# Side-chain edits in a minibinder against a Bacillus cereus group isochorismatase family protein

The starting design is a 63-residue minibinder modelled against an isochorismatase family protein from the Bacillus cereus group. All structures and effects on binding described here come from computation, not experiment.

Target sequence: MKKALLVIDVQAGMYTAGMPVHNGEKFLEILQELIGECRSNDIPVIYVKHNGPKDHPLEKGTEGWKVHEAIAPQKGDRIVEKTTPDSFHKTNLNEVLQEKGIEHVIIGSGAK

Starting binder sequence: DNYFYIISMRLRKKNPIIYALIFKNGKFTLKKYKGGELIEEEEVADDQAKSYAKKFIKAFEDQ

The binder's first strand pairs with a target strand, forming backbone hydrogen bonds to V105, I107, S109 and A111. The binder's helix lies against the target helix bearing E33 and L34. Edited positions always belong to the binder.

## S8D, M9V and K50L

S8 hydrogen-bonds to target H104, M9 contacts target H104 and V105, and K50 forms salt bridges with target E29 and E33. This variant scores far below the starting design. D8 keeps its hydrogen bond, but L50 cannot pair with glutamates, and binder K54 also loses its bridge. Lost charge pairing may contribute.

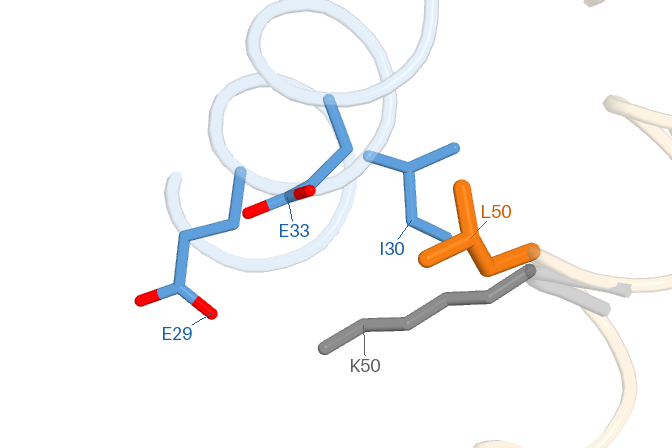
K50L beside target E29, I30 and E33, with the old side chain gray, the new one orange and target residues blue. Throughout, dashed lines are the polar contacts of just the one model drawn; some don't hold up in repeat predictions, and the text doesn't count them.

## Y3V and I18T

Y3 bonds to the backbone of target A111 and rests against K112; I18 has no lasting target contact. The pair is computed to be favorable and is carried forward. V3 keeps only the backbone bond, and T18 stays off the interface. Valine suits strands, but the contacts do not explain the gain.

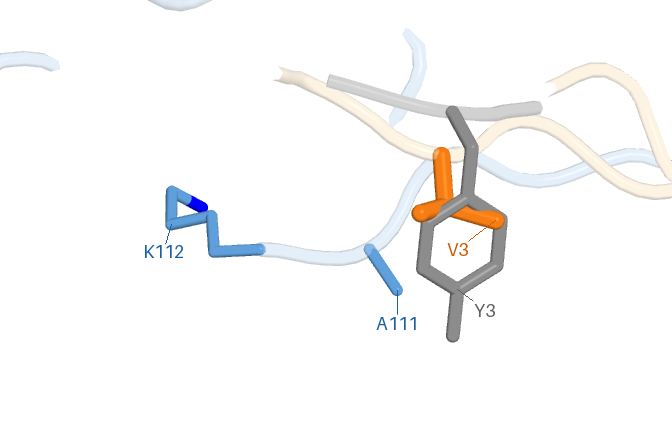
Y3V near target A111 and K112.

## S8V, M9H and F56Y

S8 bonds to target H104, M9 lies against target V105, and F56 contacts target K3 and I106. The variant is much less likely to bind, by the model. V8 trades its hydrogen bond for contact with target I106, H9 keeps only backbone pairing, and Y56 merely grazes the target. Looser packing is a plausible cause.

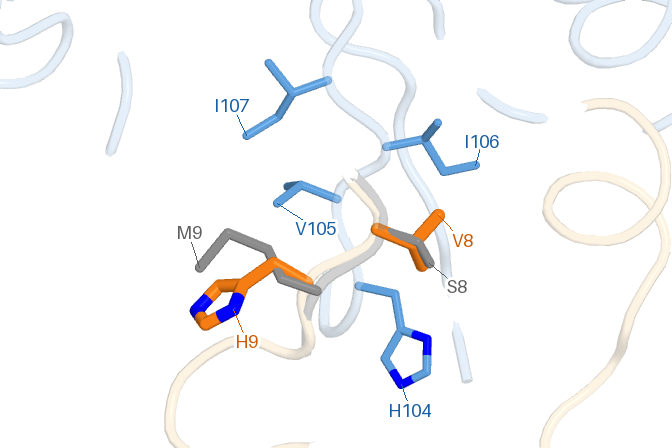
M9H and S8V along target H104 to I107.

## Y5S, F28L and F56L

Y5 pairs with target S109, F28 touches target I30, and F56 meets target K3 and I106. The prediction is about level with the best design so far, which stays. The binder docks differently: S5 disengages, L28 meets target K26 and F27, and L56 meets target L34 and I106. This says little about tolerance in the original arrangement.

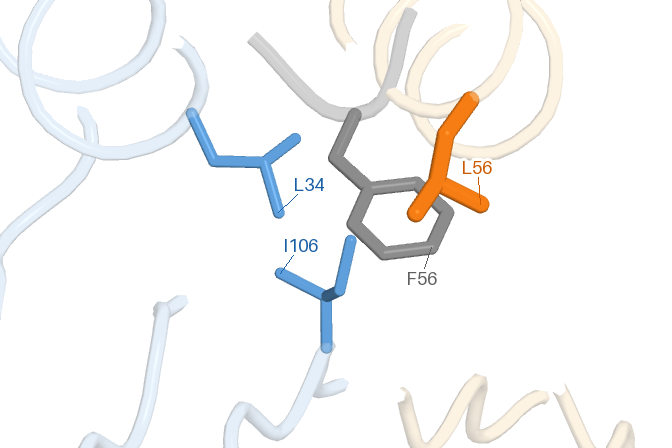
F56L near target L34 and I106, with the old binder laid onto the new pose.

## L11Q, F28I and F60I

L11 nestles against target I102, E103 and V105, F28 touches target I30, and F60 brushes target K3 and H104. The variant comes out far behind in the prediction. The binder shifts, Q11 contacts only target H104, and both isoleucines contribute little. Losing a hydrophobic anchor at position 11 may be responsible.

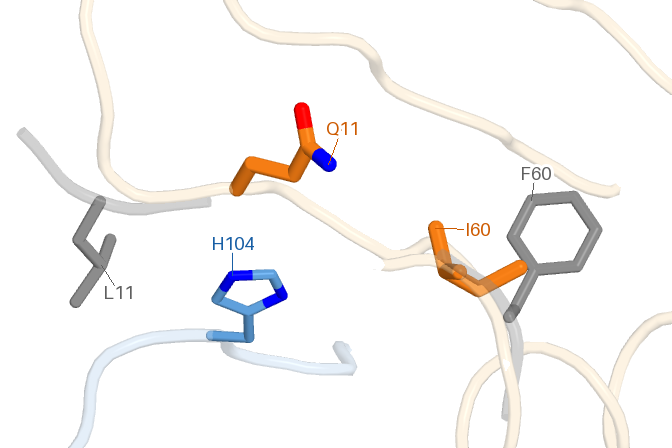
L11Q and F60I near target H104, with the old binder laid onto the new pose.

## L11Q and G26P

Besides its packing, L11 bonds to the backbone of target E103; G26 grazes target N23 and K26. These edits are computed to be strongly unfavorable. Again the binder shifts and Q11 loses the backbone bond, while P26 stays marginal. The repeated pattern implicates L11Q, though proline could also strain its loop.

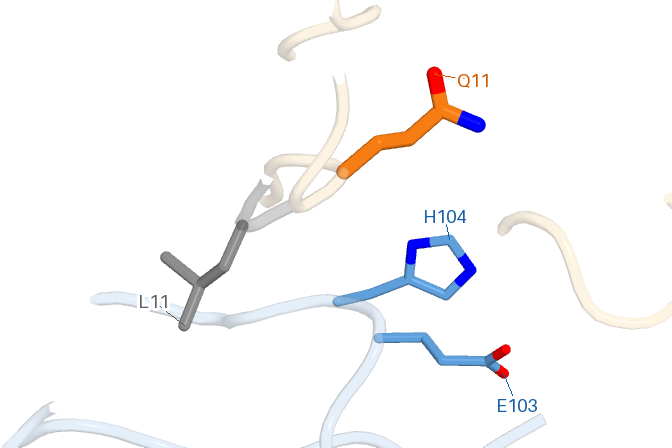
L11Q near target E103 and H104, with the old binder laid onto the new pose.

## N2F and K58N

N2 skims target M19, A111 and K112, and K58 forms a salt bridge with target E37. This variant scores above the best design so far, and both edits are kept. F2 settles among target Y15, F27, G110 and their neighbors, while N58 hydrogen-bonds to target E37 and N41. Burying a ring in this partly aromatic patch probably helps, although neither edit is tested alone.

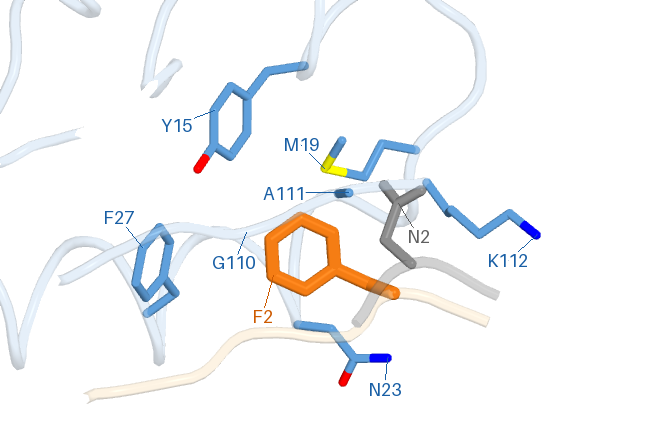
N2F among target Y15, M19, N23, F27 and G110 to K112.

## R12Y, F23L and E61D

R12 makes no persistent contact, F23 rests on target N23 and K26, and E61 lightly touches target M1 and K3. Predicted binding is essentially unchanged, and the edits are not kept. Y12 brushes target N94, Q98 and I102, L23 meets target K26 and F27, and D61 disengages. Small gains and losses may cancel.

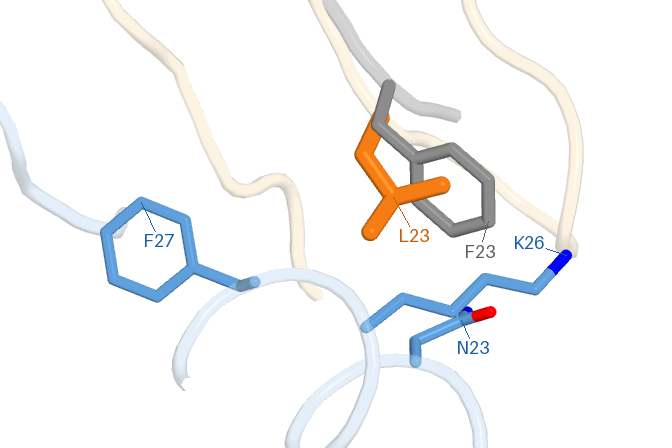
F23L beside target N23, K26 and F27.

## R12Y, A45P and E61D

R12 and A45 lie clear of the target, while E61 grazes target M1 and K3. The variant comes out ahead in the prediction, and all three edits carry forward. Y12 again makes light contact, and D61 now forms a salt bridge with target K3. Comparison with the preceding variant points to adding P45 or retaining F23. Proline makes no contact but may stiffen the loop before the binder's helix.

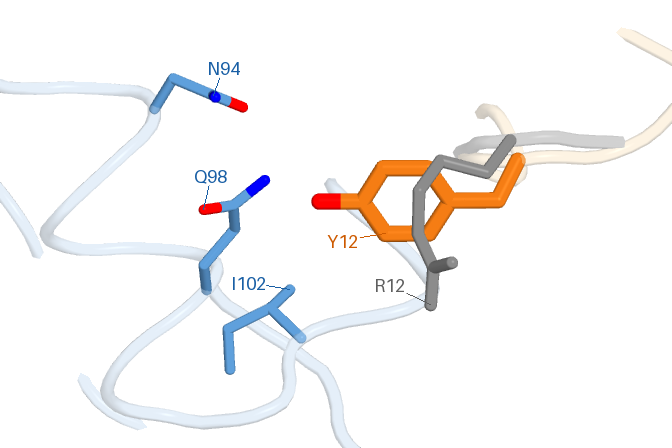
R12Y near target N94, Q98 and I102.

## I7K, S8A and F23L

I7 pairs with the backbone of target I107, S8 bonds to target H104, and F23 touches target N23 and K26. The variant scores about the same as the best design so far, which is retained. K7 preserves the pairing, and L23 meets target N23 and F27. A8 loses the hydrogen bond, suggesting that this bond is dispensable.

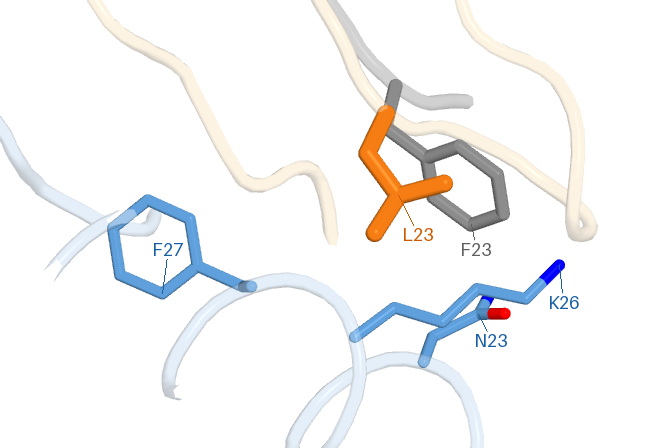
F23L next to target N23, K26 and F27.

## F28L and K54R

F28 lies against target K26 and I30, and K54 bridges to target E33 and E37. By the model, this variant is far less likely to bind. R54 keeps both bridges, but L28 loses contact and binder F2 slips from target Y15. In this docking arrangement, leucine may be too short to replace the ring.

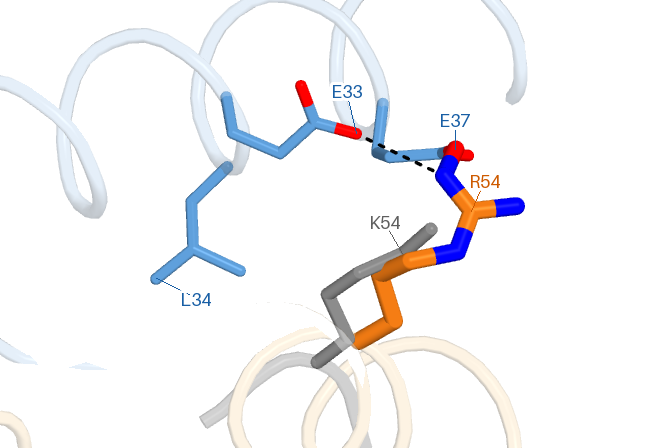
K54R beside target E33, L34 and E37.

## A49W and K50H

A49 just reaches target I30, and K50 rests on target E33. The pair scores well below the best design so far. W49 presses against target E29 and I30, and H50 stays on E33, but binder F2 loses target Y15, M19 and N23. The bulky indole may disturb the fit elsewhere.

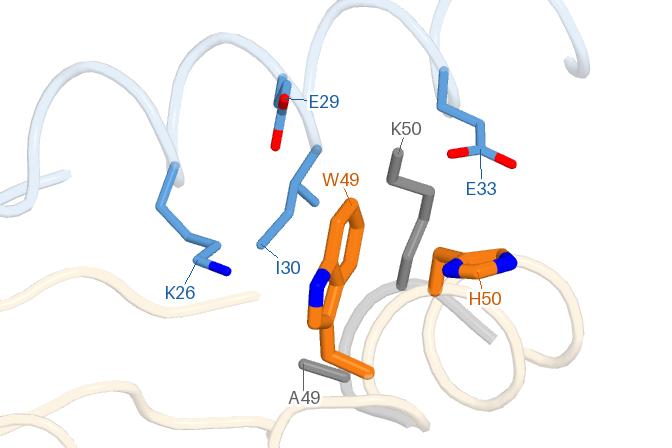
A49W and K50H facing target K26, E29, I30 and E33.

## S8Q and N58D

S8 and N58 hydrogen-bond to target H104 and K3, respectively. The change is computed to be highly unfavorable. Both bonds disappear, and binder I6 and A53 lose contacts with the target helix. Since alanine was tolerated at position 8, glutamine's size is a likelier problem than the missing H104 bond; N58D may also contribute.

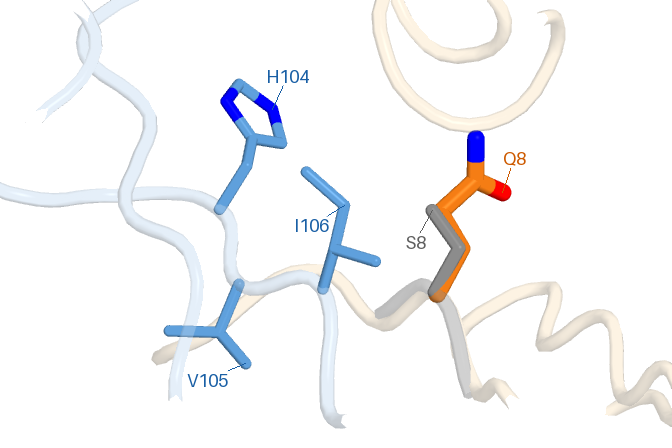
S8Q beside target H104, V105 and I106.

## L11E, Y12W and A53L

L11 sits against target I102, E103 and V105, Y12 brushes target N94, Q98 and I102, and A53 touches target L34. In the prediction, the variant falls far behind. The binder moves, E11 and W12 detach, and L53 only skims target I30 and L34. A charge probably suits the hydrophobic site poorly, and L53 may crowd the helices.

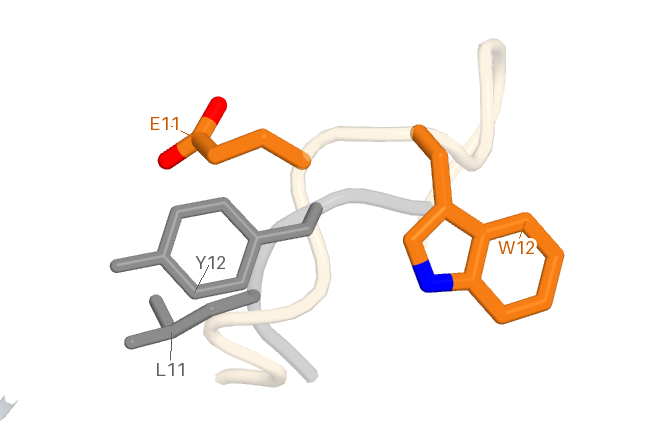
L11E and Y12W, with the old binder laid onto the new pose and no target residue close enough to draw.

## Y12L and F60L

Y12 lightly touches target N94, Q98 and I102, while F60 lies against target M1 and H104. The variant is less likely to bind, by the model. Neither leucine holds a contact, suggesting that the longer reach of one or both rings matters.

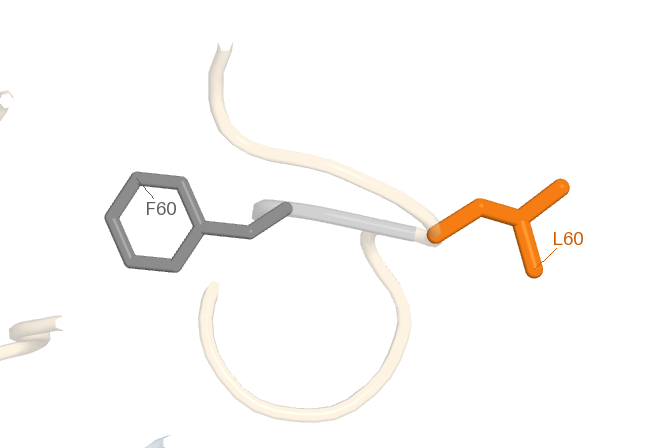
F60L, with the old binder laid onto the new pose and no target residue close enough to draw.

## I57K and F60V

I57 fits against target L34, E37 and C38, and F60 against target M1 and H104. Together the edits score far below the best design so far. K57 gains a salt bridge to target E37 but leaves L34 and C38, and V60 scarcely reaches target H104. The charge pair apparently cannot repay the lost packing.

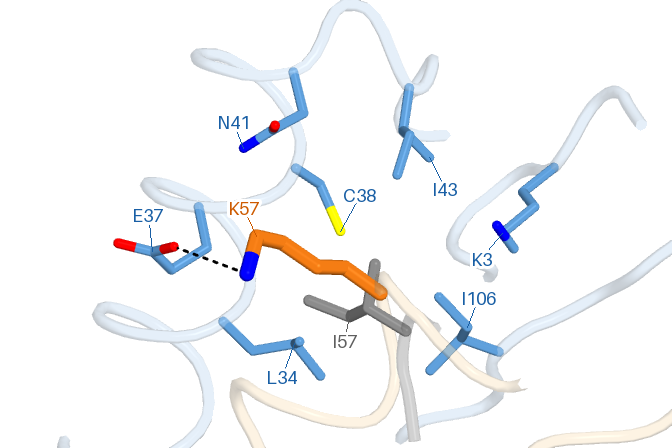
I57K among target K3, L34, E37, C38, N41, I43 and I106.

## D1E, A49M and I57L

D1 grazes target A111 and K112, A49 grazes target I30, and I57 contacts target K3, L34, E37 and C38. This combination is computed to be unfavorable. E1 remains peripheral, M49 meets target K26 and I30, and L57 keeps isoleucine's partners while adding target I106. The contacts do not account for the decline.

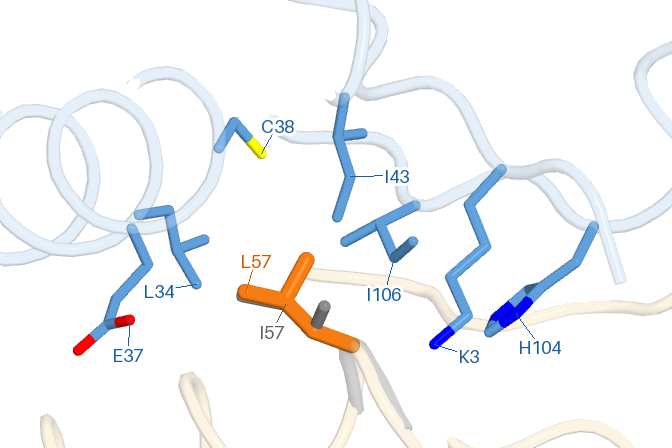
I57L among target K3, L34, E37, C38, I43, H104 and I106.

## F28Y and F60Y

F28 touches target K26 and I30, and F60 touches target M1 and H104. The variant comes out well behind in the prediction. Y28 retains only target I30, Y60 hardly meets target H104, and binder D46 loses its bridge to target K26. One or both added hydroxyls may fit poorly.

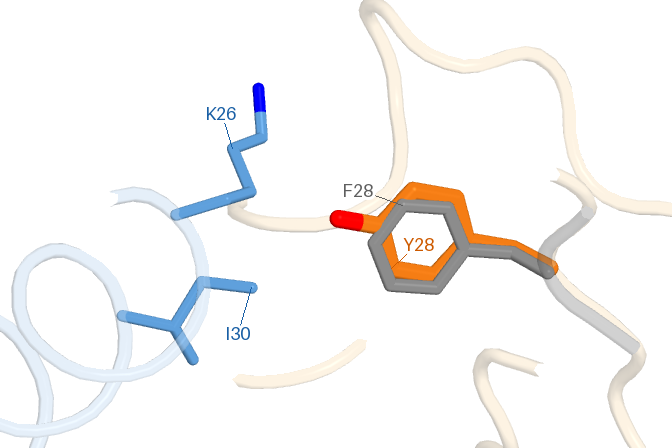
F28Y beside target K26 and I30.

## L11Y and D61S

L11 contacts target I102, E103 and V105, and D61 bridges to target K3. The model makes this variant much less likely to bind. Y11 keeps target E103 and reaches F88, N94 and L97, but leaves I102 and V105; S61 loses the salt bridge. Either loss could outweigh the added contacts.

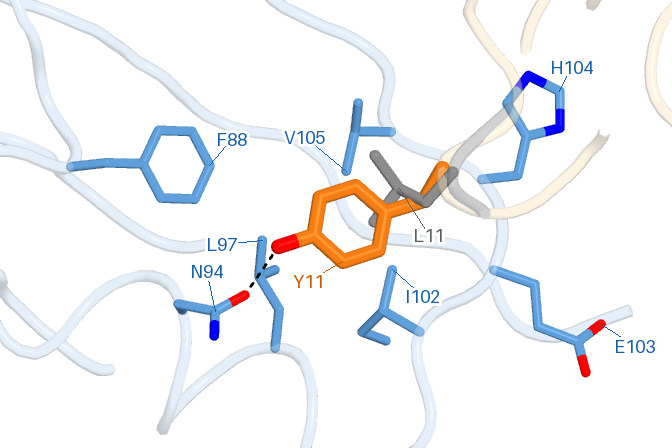
L11Y among target F88, N94, L97 and I102 to V105.

## The final design

The best design overall carries N2F, Y3V, R12Y, I18T, A45P, K58N and E61D. It scores far above the start, with a confidently predicted interface.

Final binder sequence: DFVFYIISMRLYKKNPITYALIFKNGKFTLKKYKGGELIEEEEVPDDQAKSYAKKFINAFDDQ

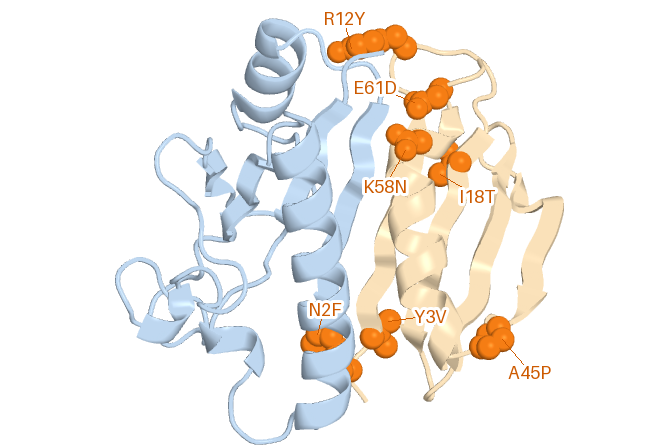
The final complex, with the target pale blue, the binder pale orange and side chains that differ from the start as orange spheres.

## What the predictions favor

The predictions favor a binder strand whose positions 3, 5, 7, 9 and 11 pair with the target backbone from A111 to E103. Hydrophobic side chains surround this pairing: binder F2 by target Y15 and F27, F4 and F28 by target I30, I6 and I57 by target L34, L11 by target I102 and V105, and F60 by target M1 and H104. At the edges, binder D46, K54 and D61 complement the charges of target K26, E33/E37 and K3.

Because edits always came in groups, individual preferences are inferred. Small residues appear best at binder positions 8, 49 and 53, leucine at 11, and phenylalanine at 28 and 60. The predictions argue against polar or charged residues at 11 and 57, and against bulk that adds local contacts while loosening the rest of the interface.